# Interface swaps in a minibinder against Mytilus coruscus TSSK

The binder covers a surface of TSSK, from the mussel Mytilus coruscus, where helices and loops present methionine, proline and phenylalanine side chains among polar and charged ones. The 77-residue minibinder meets it mainly through its second and third helices. All structures and binding effects here are computed, and should be read as plausible estimates rather than measurements.

Target sequence, possibly a single domain: MNENGLMSVEATLSLFSQIVKAVEYCHSIGIAHNDIKLENVLLSNGCVKLADFGFAKSSVIVAESEEFCGTLPYAAPEVIMGMEHNTMKADMWSMGVMLYVMLFGAFPFSDSDATSMVQAQISNTLSFPENTNEMLKSLVSSMLEPFVEKRADASSVRLALSQF

Starting binder: GRKLKAIDDLKEVYEYLSKNYDKFSDEQQKKVDAYKDIILYAIEEYEAMKDRATDEKLKRQKKASKKLLEEIKEFLQ

Modelled complex:
Amino acid sequence: MNENGLMSVEATLSLFSQIVKAVEYCHSIGIAHNDIKLENVLLSNGCVKLADFGFAKSSVIVAESEEFCGTLPYAAPEVIMGMEHNTMKADMWSMGVMLYVMLFGAFPFSDSDATSMVQAQISNTLSFPENTNEMLKSLVSSMLEPFVEKRADASSVRLALSQF
Amino acid sequence: GRKLKAIDDLKEVYEYLSKNYDKFSDEQQKKVDAYKDIILYAIEEYEAMKDRATDEKLKRQKKASKKLLEEIKEFLQ
Repeated sequence: MNENGLMSVEATLSLFSQIVKAVEYCHSIGIAHNDIKLENVLLSNGCVKLADFGFAKSSVIVAESEEFCGTLPYAAPEVIMGMEHNTMKADMWSMGVMLYVMLFGAFPFSDSDATSMVQAQISNTLSFPENTNEMLKSLVSSMLEPFVEKRADASSVRLALSQF
Repeated sequence: GRKLKAIDDLKEVYEYLSKNYDKFSDEQQKKVDAYKDIILYAIEEYEAMKDRATDEKLKRQKKASKKLLEEIKEFLQ
């Protein structure tokens, strides 16, 4: 833990890698989490576990949600707008927010209402502290990609983490 | 078609907001900027999904587009 109460980048990526593996497995069997957030990760002192995923076992119909579900700072732009069509990709946006919070101690997008939140999410306004590692910026940005087709899936994120 | 109308309506609103930009107050212009960005995003997401989306997904997109249109119309009153 550093002066700001944050884990080191190395420790953060180690923990995040374990979370990605769990999410990848769920996605491989057609299950989206639908409420990925840091509060679901930091339940065990000294040994971090994502054991309390609120996994809803859905049928093989993965992503077809009309209703906004989740926590607003973690919600993807398409979810907030009510046009979600792939809940696994929506999970990956939330994973990007979680990694950003773990690394920097703040949410990547500040919100006062849903419209302002979505505008910030879809704009090129994502910023990083000075001297942030370029591979790390790339990894976070691949998950915080507003367009669902371009957004990284769990497998690509796990692979990218192996390069660290 | 019917899906095209909702998207065409969003394009028309985008043009209206752009053409009349200088008539809005500084405070209103912030909201106009947000709506213009959101309209373009919605159109682009629709274009990316339309050829492989199920009818249910397209209905959901149309409903969200209409809700956005209603919100902007209320702002313009």

Each trial modifies the current lead, initially the starting binder. Swapped residues always belong to the binder, and target residues are marked as such.

## Trial 1: Ile38→Met/Arg60→Phe

Ile38, in helix 2, rests against target Met81, Thr115 and Val118, while Arg60, in helix 3, hydrogen-bonds to the backbone of target Glu84. The prediction is that these swaps render the binder far less potent than the current lead.

Met38 keeps target Met81 and Val118, Phe60 lies against target Glu84 without the hydrogen bond, and binder Lys57 leaves target His85. A phenyl ring cannot replace arginine as a donor, which may contribute to the loss.

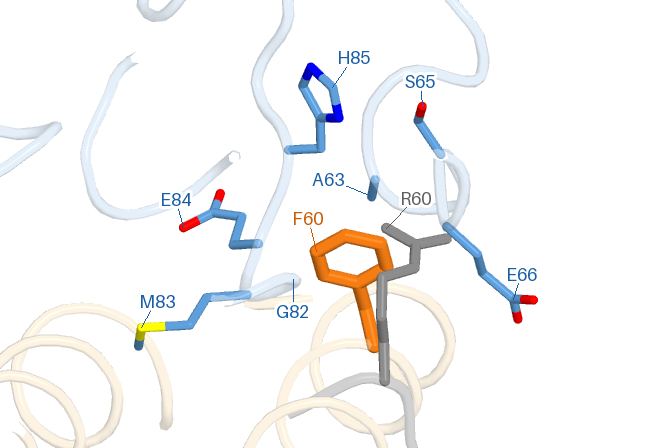
Arg60→Phe near target Gly82, Met83, Glu84 and His85, with the old side chain gray, the new one orange and target residues blue. Here and below, any dashes link polar atoms that lie close in one sampled model; the description keeps to bonds found in a majority of the models.

## Trial 2: Tyr35→Phe/Ile38→Thr/Glu45→Trp/Arg52→Asn

In helix 2, Tyr35 grazes target Thr115, Ile38 covers the patch around target Met81, and Glu45 touches target Met83 and Phe147 while hydrogen-bonding to the Val148 backbone. Loop residue Arg52 forms a salt bridge with target Glu149. The predicted change in binding is a large decrease.

No reliable complex emerges. Removing charged partners while making position 38 more polar is a plausible cause.

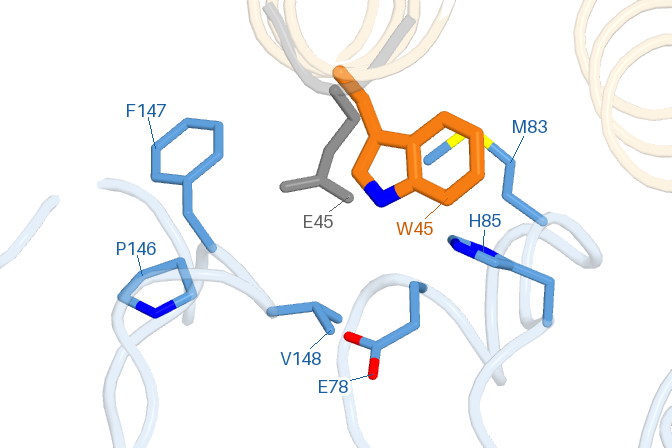
Glu45→Trp beside target Met83, Phe147 and Val148.

## Trial 3: Ile38→Asp/Ala64→Ser

Ile38 contacts target Met81 and Val118, and Ala64, in helix 3, contacts target Met83. Modelled affinity is greatly diminished versus the current lead.

The variant's placement is uncertain, but burying a carboxylate against nonpolar side chains would probably be costly.

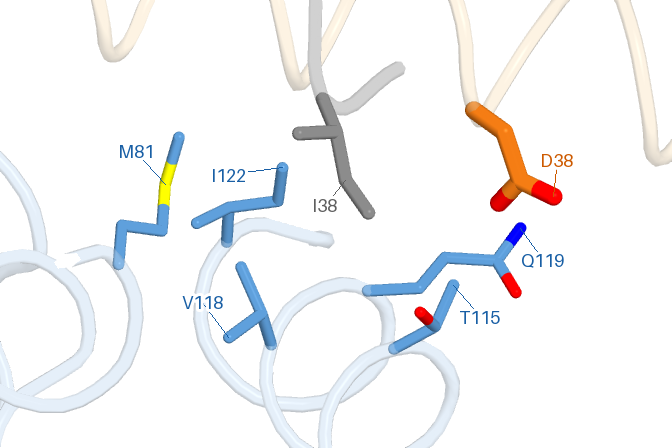
Ile38→Asp, overlaid on the earlier pose, near target Met81, Thr115 and Val118.

## Trial 4: Ala34→Leu/Asp37→Tyr

Both helix 2 residues meet target Gln119, Ala34 through packing and Asp37 through a hydrogen bond. The computed outcome for target engagement is a large loss.

The binder finds no dependable position. Tyrosine may be too long to reproduce aspartate's hydrogen bond, although neither swap is tested alone.

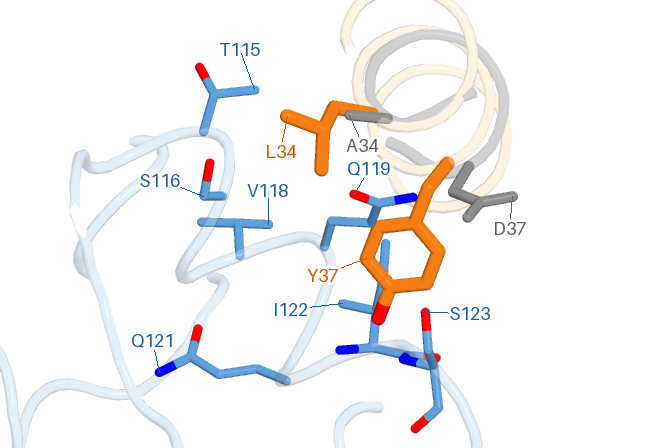
Ala34→Leu/Asp37→Tyr, overlaid on the earlier pose, around target Gln119.

## Trial 5: Glu44→Tyr/Gln61→Gly

Glu44, in helix 2, leans on target Phe147, and Gln61, in helix 3, on target Met83. The double swap is expected to reduce affinity sharply.

New contacts cannot be assigned with confidence. Glycine removes a packing side chain and may also destabilize helix 3.

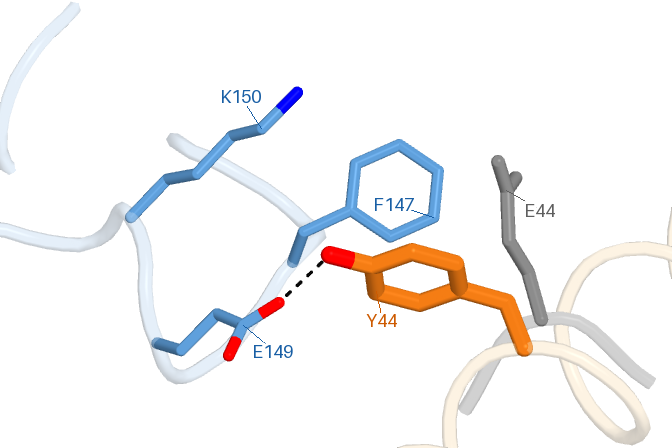
Glu44→Tyr beside target Phe147, Glu149 and Lys150.

## Trial 6: Ala34→Gly/Ile38→Asn

Ala34 touches target Gln119, and Ile38, a turn along the helix, touches target Met81, Thr115 and Val118. As modelled, the pair leaves the binder much less potent than the current lead.

The bound arrangement is unresolved. Both replacements favor helices less and offer less nonpolar surface, and either effect could matter.

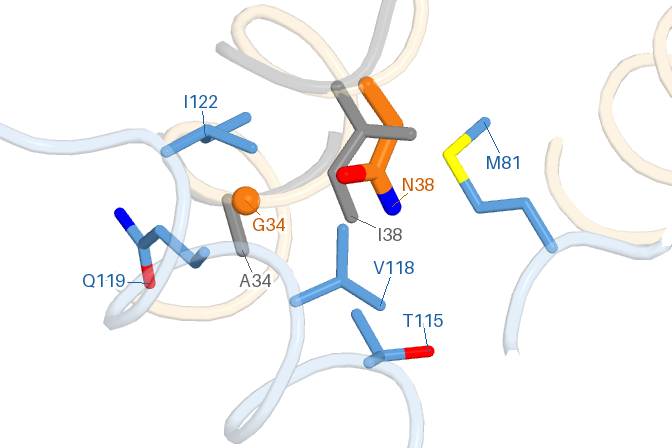
Ala34→Gly/Ile38→Asn, overlaid on the earlier pose, near target Met81, Val118 and Gln119.

## Trial 7: Lys31→Arg/Ile38→Val/Lys57→Gln/Lys63→Arg

In helix 2, Lys31 pairs with target Asp113 and Ile38 covers the patch around target Met81. In helix 3, Lys57 lies against target His85, while Lys63 has no consistent partner. The predicted change in binding is an increase, and this variant becomes the current lead.

Arg31 keeps the salt bridge, touches target Thr115 and hydrogen-bonds to target Ser116. Val38 retains target Met81 and Val118, Gln57 adds a hydrogen bond to the target His85 backbone, and Arg63 remains unengaged. The added hydrogen bonds may explain the gain, with valine preserving the nonpolar contact.

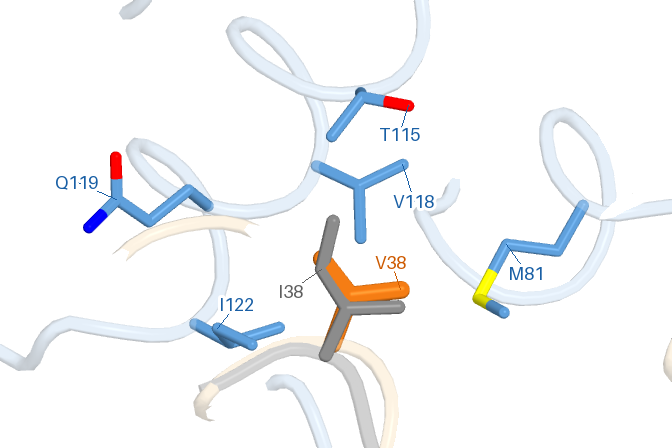
Ile38→Val near target Met81, Thr115 and Val118.

## Trial 8: Tyr35→Trp/Met49→Lys

In helix 2 of the current lead, Tyr35 rests on target Thr115 and Met49 on target His85. Predicted affinity is greatly diminished.

No trustworthy binding mode appears. Tryptophan may crowd the interface, or lysine's charge may suit the histidine contact poorly.

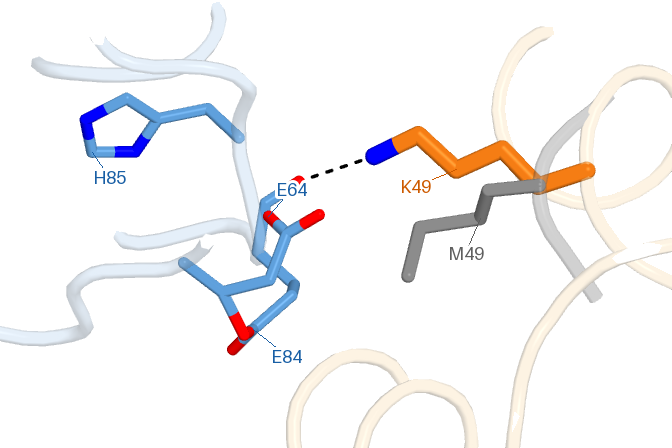
Met49→Lys near target Glu64, Glu84 and His85.

## Trial 9: Glu45→Gln/Ala48→Val/Gln57→Arg/Leu68→Glu

Glu45 and Gln57 hydrogen-bond to the backbones of target Val148 and His85, respectively. Ala48 (helix 2) brushes target Glu149, and Leu68 (helix 3) brushes target Met81. The modelled outcome for engagement is a large loss.

The variant cannot be placed reliably. Disturbed backbone hydrogen bonds and a new charge near the methionine are both possible causes.

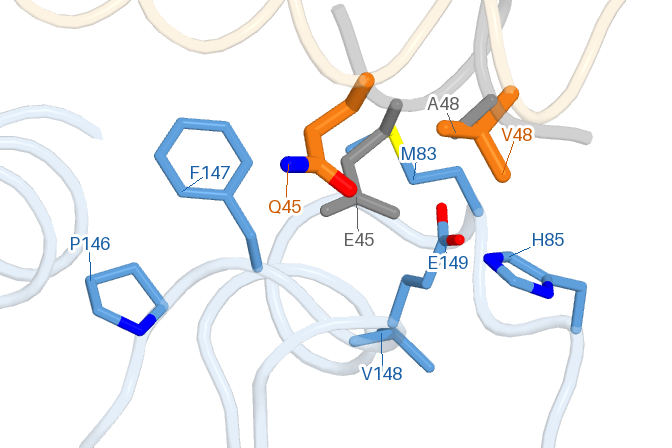
Glu45→Gln/Ala48→Val, overlaid on the earlier pose, near target Phe147, Val148 and Glu149.

## Trial 10: Ala34→Asn/Tyr41→Ile

Ala34 touches target Gln119. Tyr41, central in helix 2, nestles among target Pro77, Met81, Ile122, Pro146 and Phe147, and hydrogen-bonds to target Glu78 and Pro146. These swaps are predicted to reduce affinity severely.

No convincing complex forms. Isoleucine lacks tyrosine's reach and hydroxyl, so it probably cannot sustain this network, though Asn34 may also contribute.

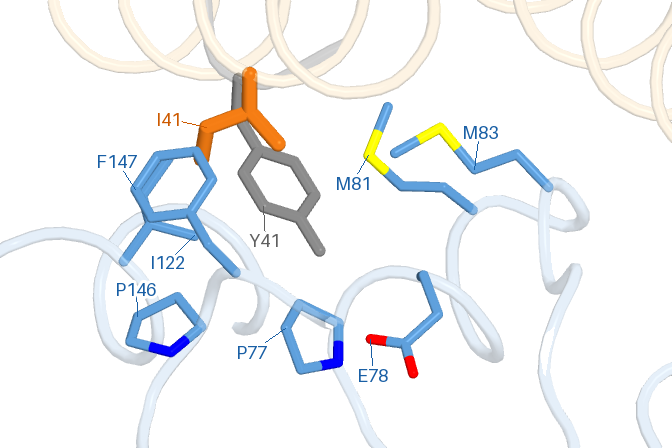
Tyr41→Ile, overlaid on the earlier pose, among target Pro77, Glu78, Pro146 and Phe147.

## Trial 11: Ala34→Ile/Glu44→Arg

Ala34 sits against target Gln119, and Glu44 against target Phe147. The swaps are expected to render the binder more potent than the current lead, and both are carried forward.

Ile34 spans target Thr115, Ser116 and Gln119. Binder Val38, Ala42 and Ala64 gain contact with target Gln119, Met83 and Gly82, respectively, while Arg31 loses target Thr115. Arg44 keeps target Phe147 but approaches the like charge of target Lys150. Broader packing plausibly outweighs that repulsion.

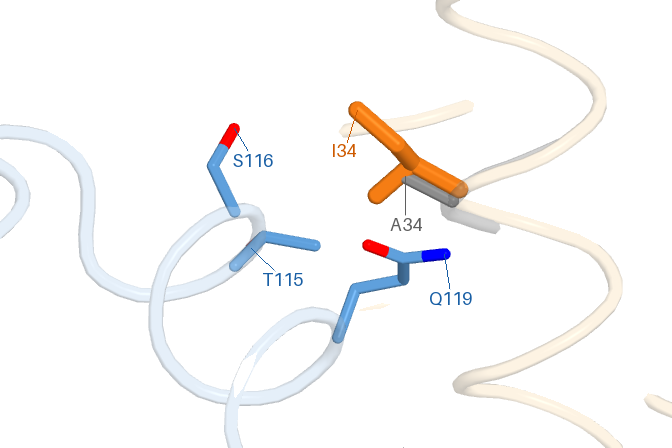
Ala34→Ile beside target Thr115, Ser116 and Gln119.

## Trial 12: Glu45→Asn/Ala64→Val

In the current lead, Glu45 lies across target Met83 and Phe147, and Ala64 faces target Gly82. The computed change in binding is a large decrease.

The shorter Asn45 loses target Phe147, whereas Val64 adds target Met81 and further contacts appear elsewhere. Lost reach at position 45 may matter, but the contacts do not explain so large a drop.

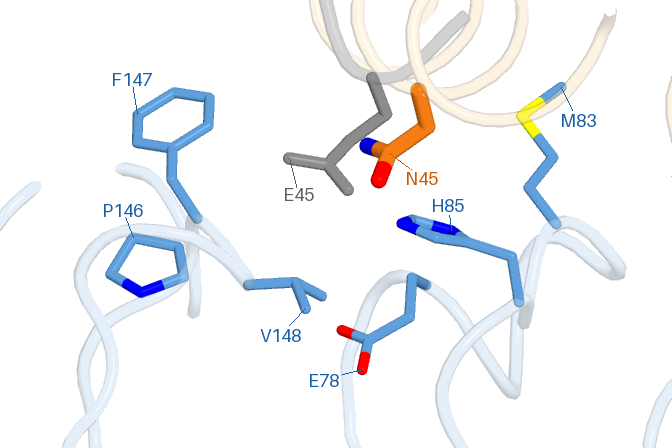
Glu45→Asn near target Met83, Phe147 and Val148.

## Trial 13: Ile34→Asp/Arg44→Val/Glu45→Val/Glu56→Arg

Ile34 covers target Thr115, Ser116 and Gln119, Arg44 and Glu45 both touch target Phe147, and Glu56, in helix 3, skims target Ala63. Expected affinity falls far below that of the current lead.

The binder's position is uncertain. Aspartate probably forfeits isoleucine's packing, and adjacent valines may weaken the helix and fall short of the phenylalanine.

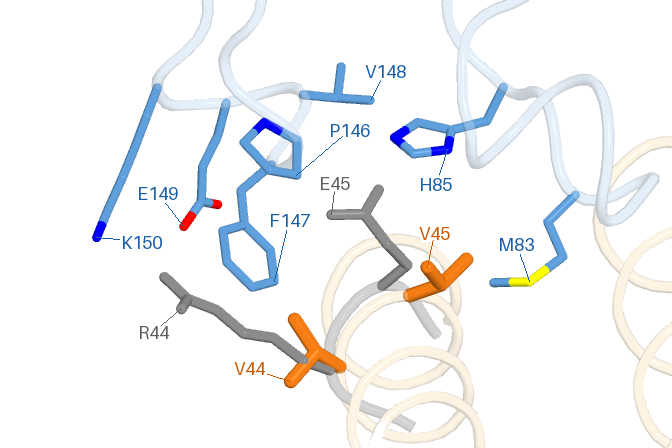
Arg44→Val/Glu45→Val, overlaid on the earlier pose, near target Met83, Phe147 and Lys150.

## Trial 14: Asp37→Asn/Glu45→Gln/Leu68→Asn/Glu71→Asp

Asp37 hydrogen-bonds to target Gln119, and Glu71, in helix 3, to target Thr115. Glu45 contacts target Met83 and Phe147, while Leu68 just reaches target Met81. The predicted outcome for engagement is a large loss.

No well-defined interface remains to inspect. Even conservative changes in charge or length may disrupt polar contacts, and Asn68 could loosen the binder's own fold.

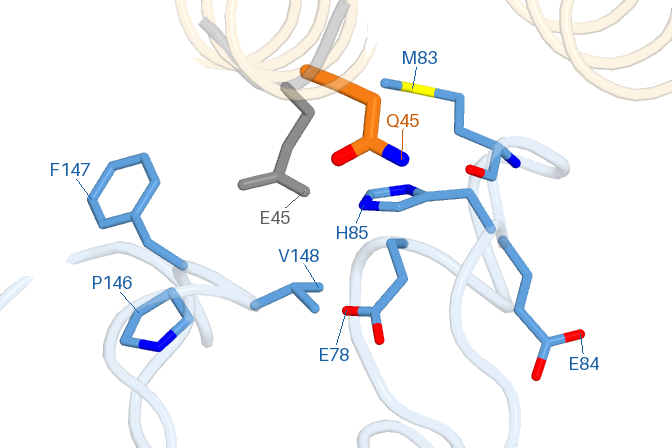
Glu45→Gln, overlaid on the earlier pose, near target Met83, Phe147 and Val148.

## Trial 15: Tyr46→Met/Met49→Val

Late in helix 2, Tyr46 makes only glancing contact with target Met83, and Met49 rests on target His85. The double swap enhances predicted affinity and is kept.

Met46 settles against target Met83, while Val49 preserves the histidine contact. A flexible methionine may fit here better than a rigid ring, although the swaps' effects are not separated.

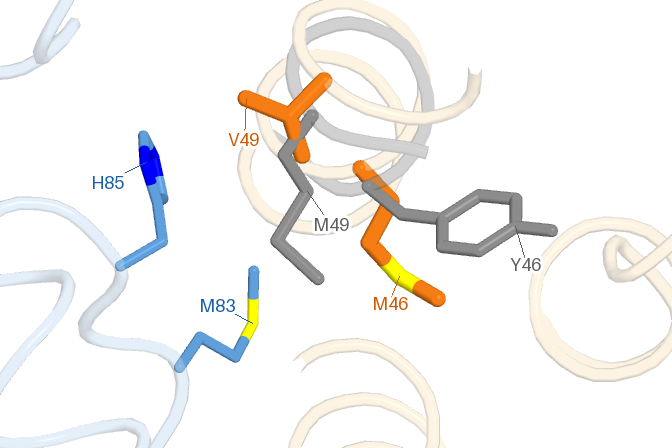
Tyr46→Met/Met49→Val beside target Met83 and His85.

## The final design and what the target favors

The best design, from trial 15, carries Lys31→Arg/Ala34→Ile/Ile38→Val/Glu44→Arg/Tyr46→Met/Met49→Val/Lys57→Gln/Lys63→Arg. Its interface is modelled with confidence, and it is predicted to bind far better than the starting binder.

Final binder: GRKLKAIDDLKEVYEYLSKNYDKFSDEQQKRVDIYKDVILYAIREMEAVKDRATDEQLKRQKRASKKLLEEIKEFLQ

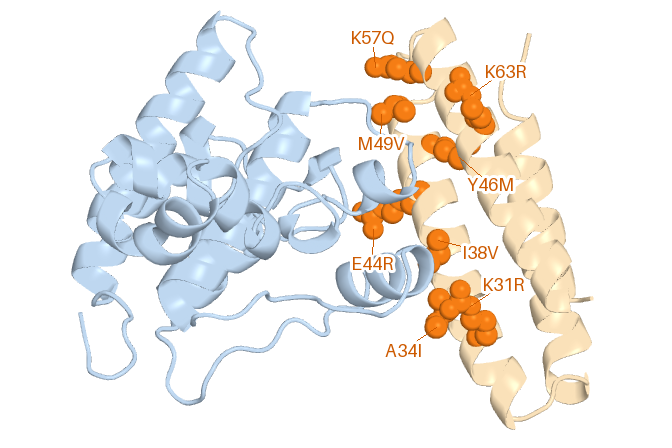
The whole final complex, with the target pale blue, the binder pale orange and side chains that differ from the start as orange spheres.

The predictions favor an interface carried by binder helix 2, with Tyr41 seated among target Pro77, Ile122, Pro146 and Phe147. Nonpolar side chains flank it: branched Ile34 and Val38 toward target Gln119 and Met81, flexible Met46 on target Met83, and compact Val49 on target His85.

Around this core, they favor polar groups with enough reach to meet their partners. Binder Arg31 and Arg52 pair with target Asp113 and Glu149, binder Asp37 and Glu71 hydrogen-bond to target Gln119 and Thr115, and binder Glu45, Gln57 and Arg60 engage the target backbone. Arg44 and Arg63 may simply be passengers.

Because every trial combines swaps, the roles of single positions remain inferences. With that limit, the predictions argue against polar residues at binder positions 34, 38 and 68, glycine in the contacting helices, and replacing Tyr35, Asp37, Tyr41, Glu45 or Ala64.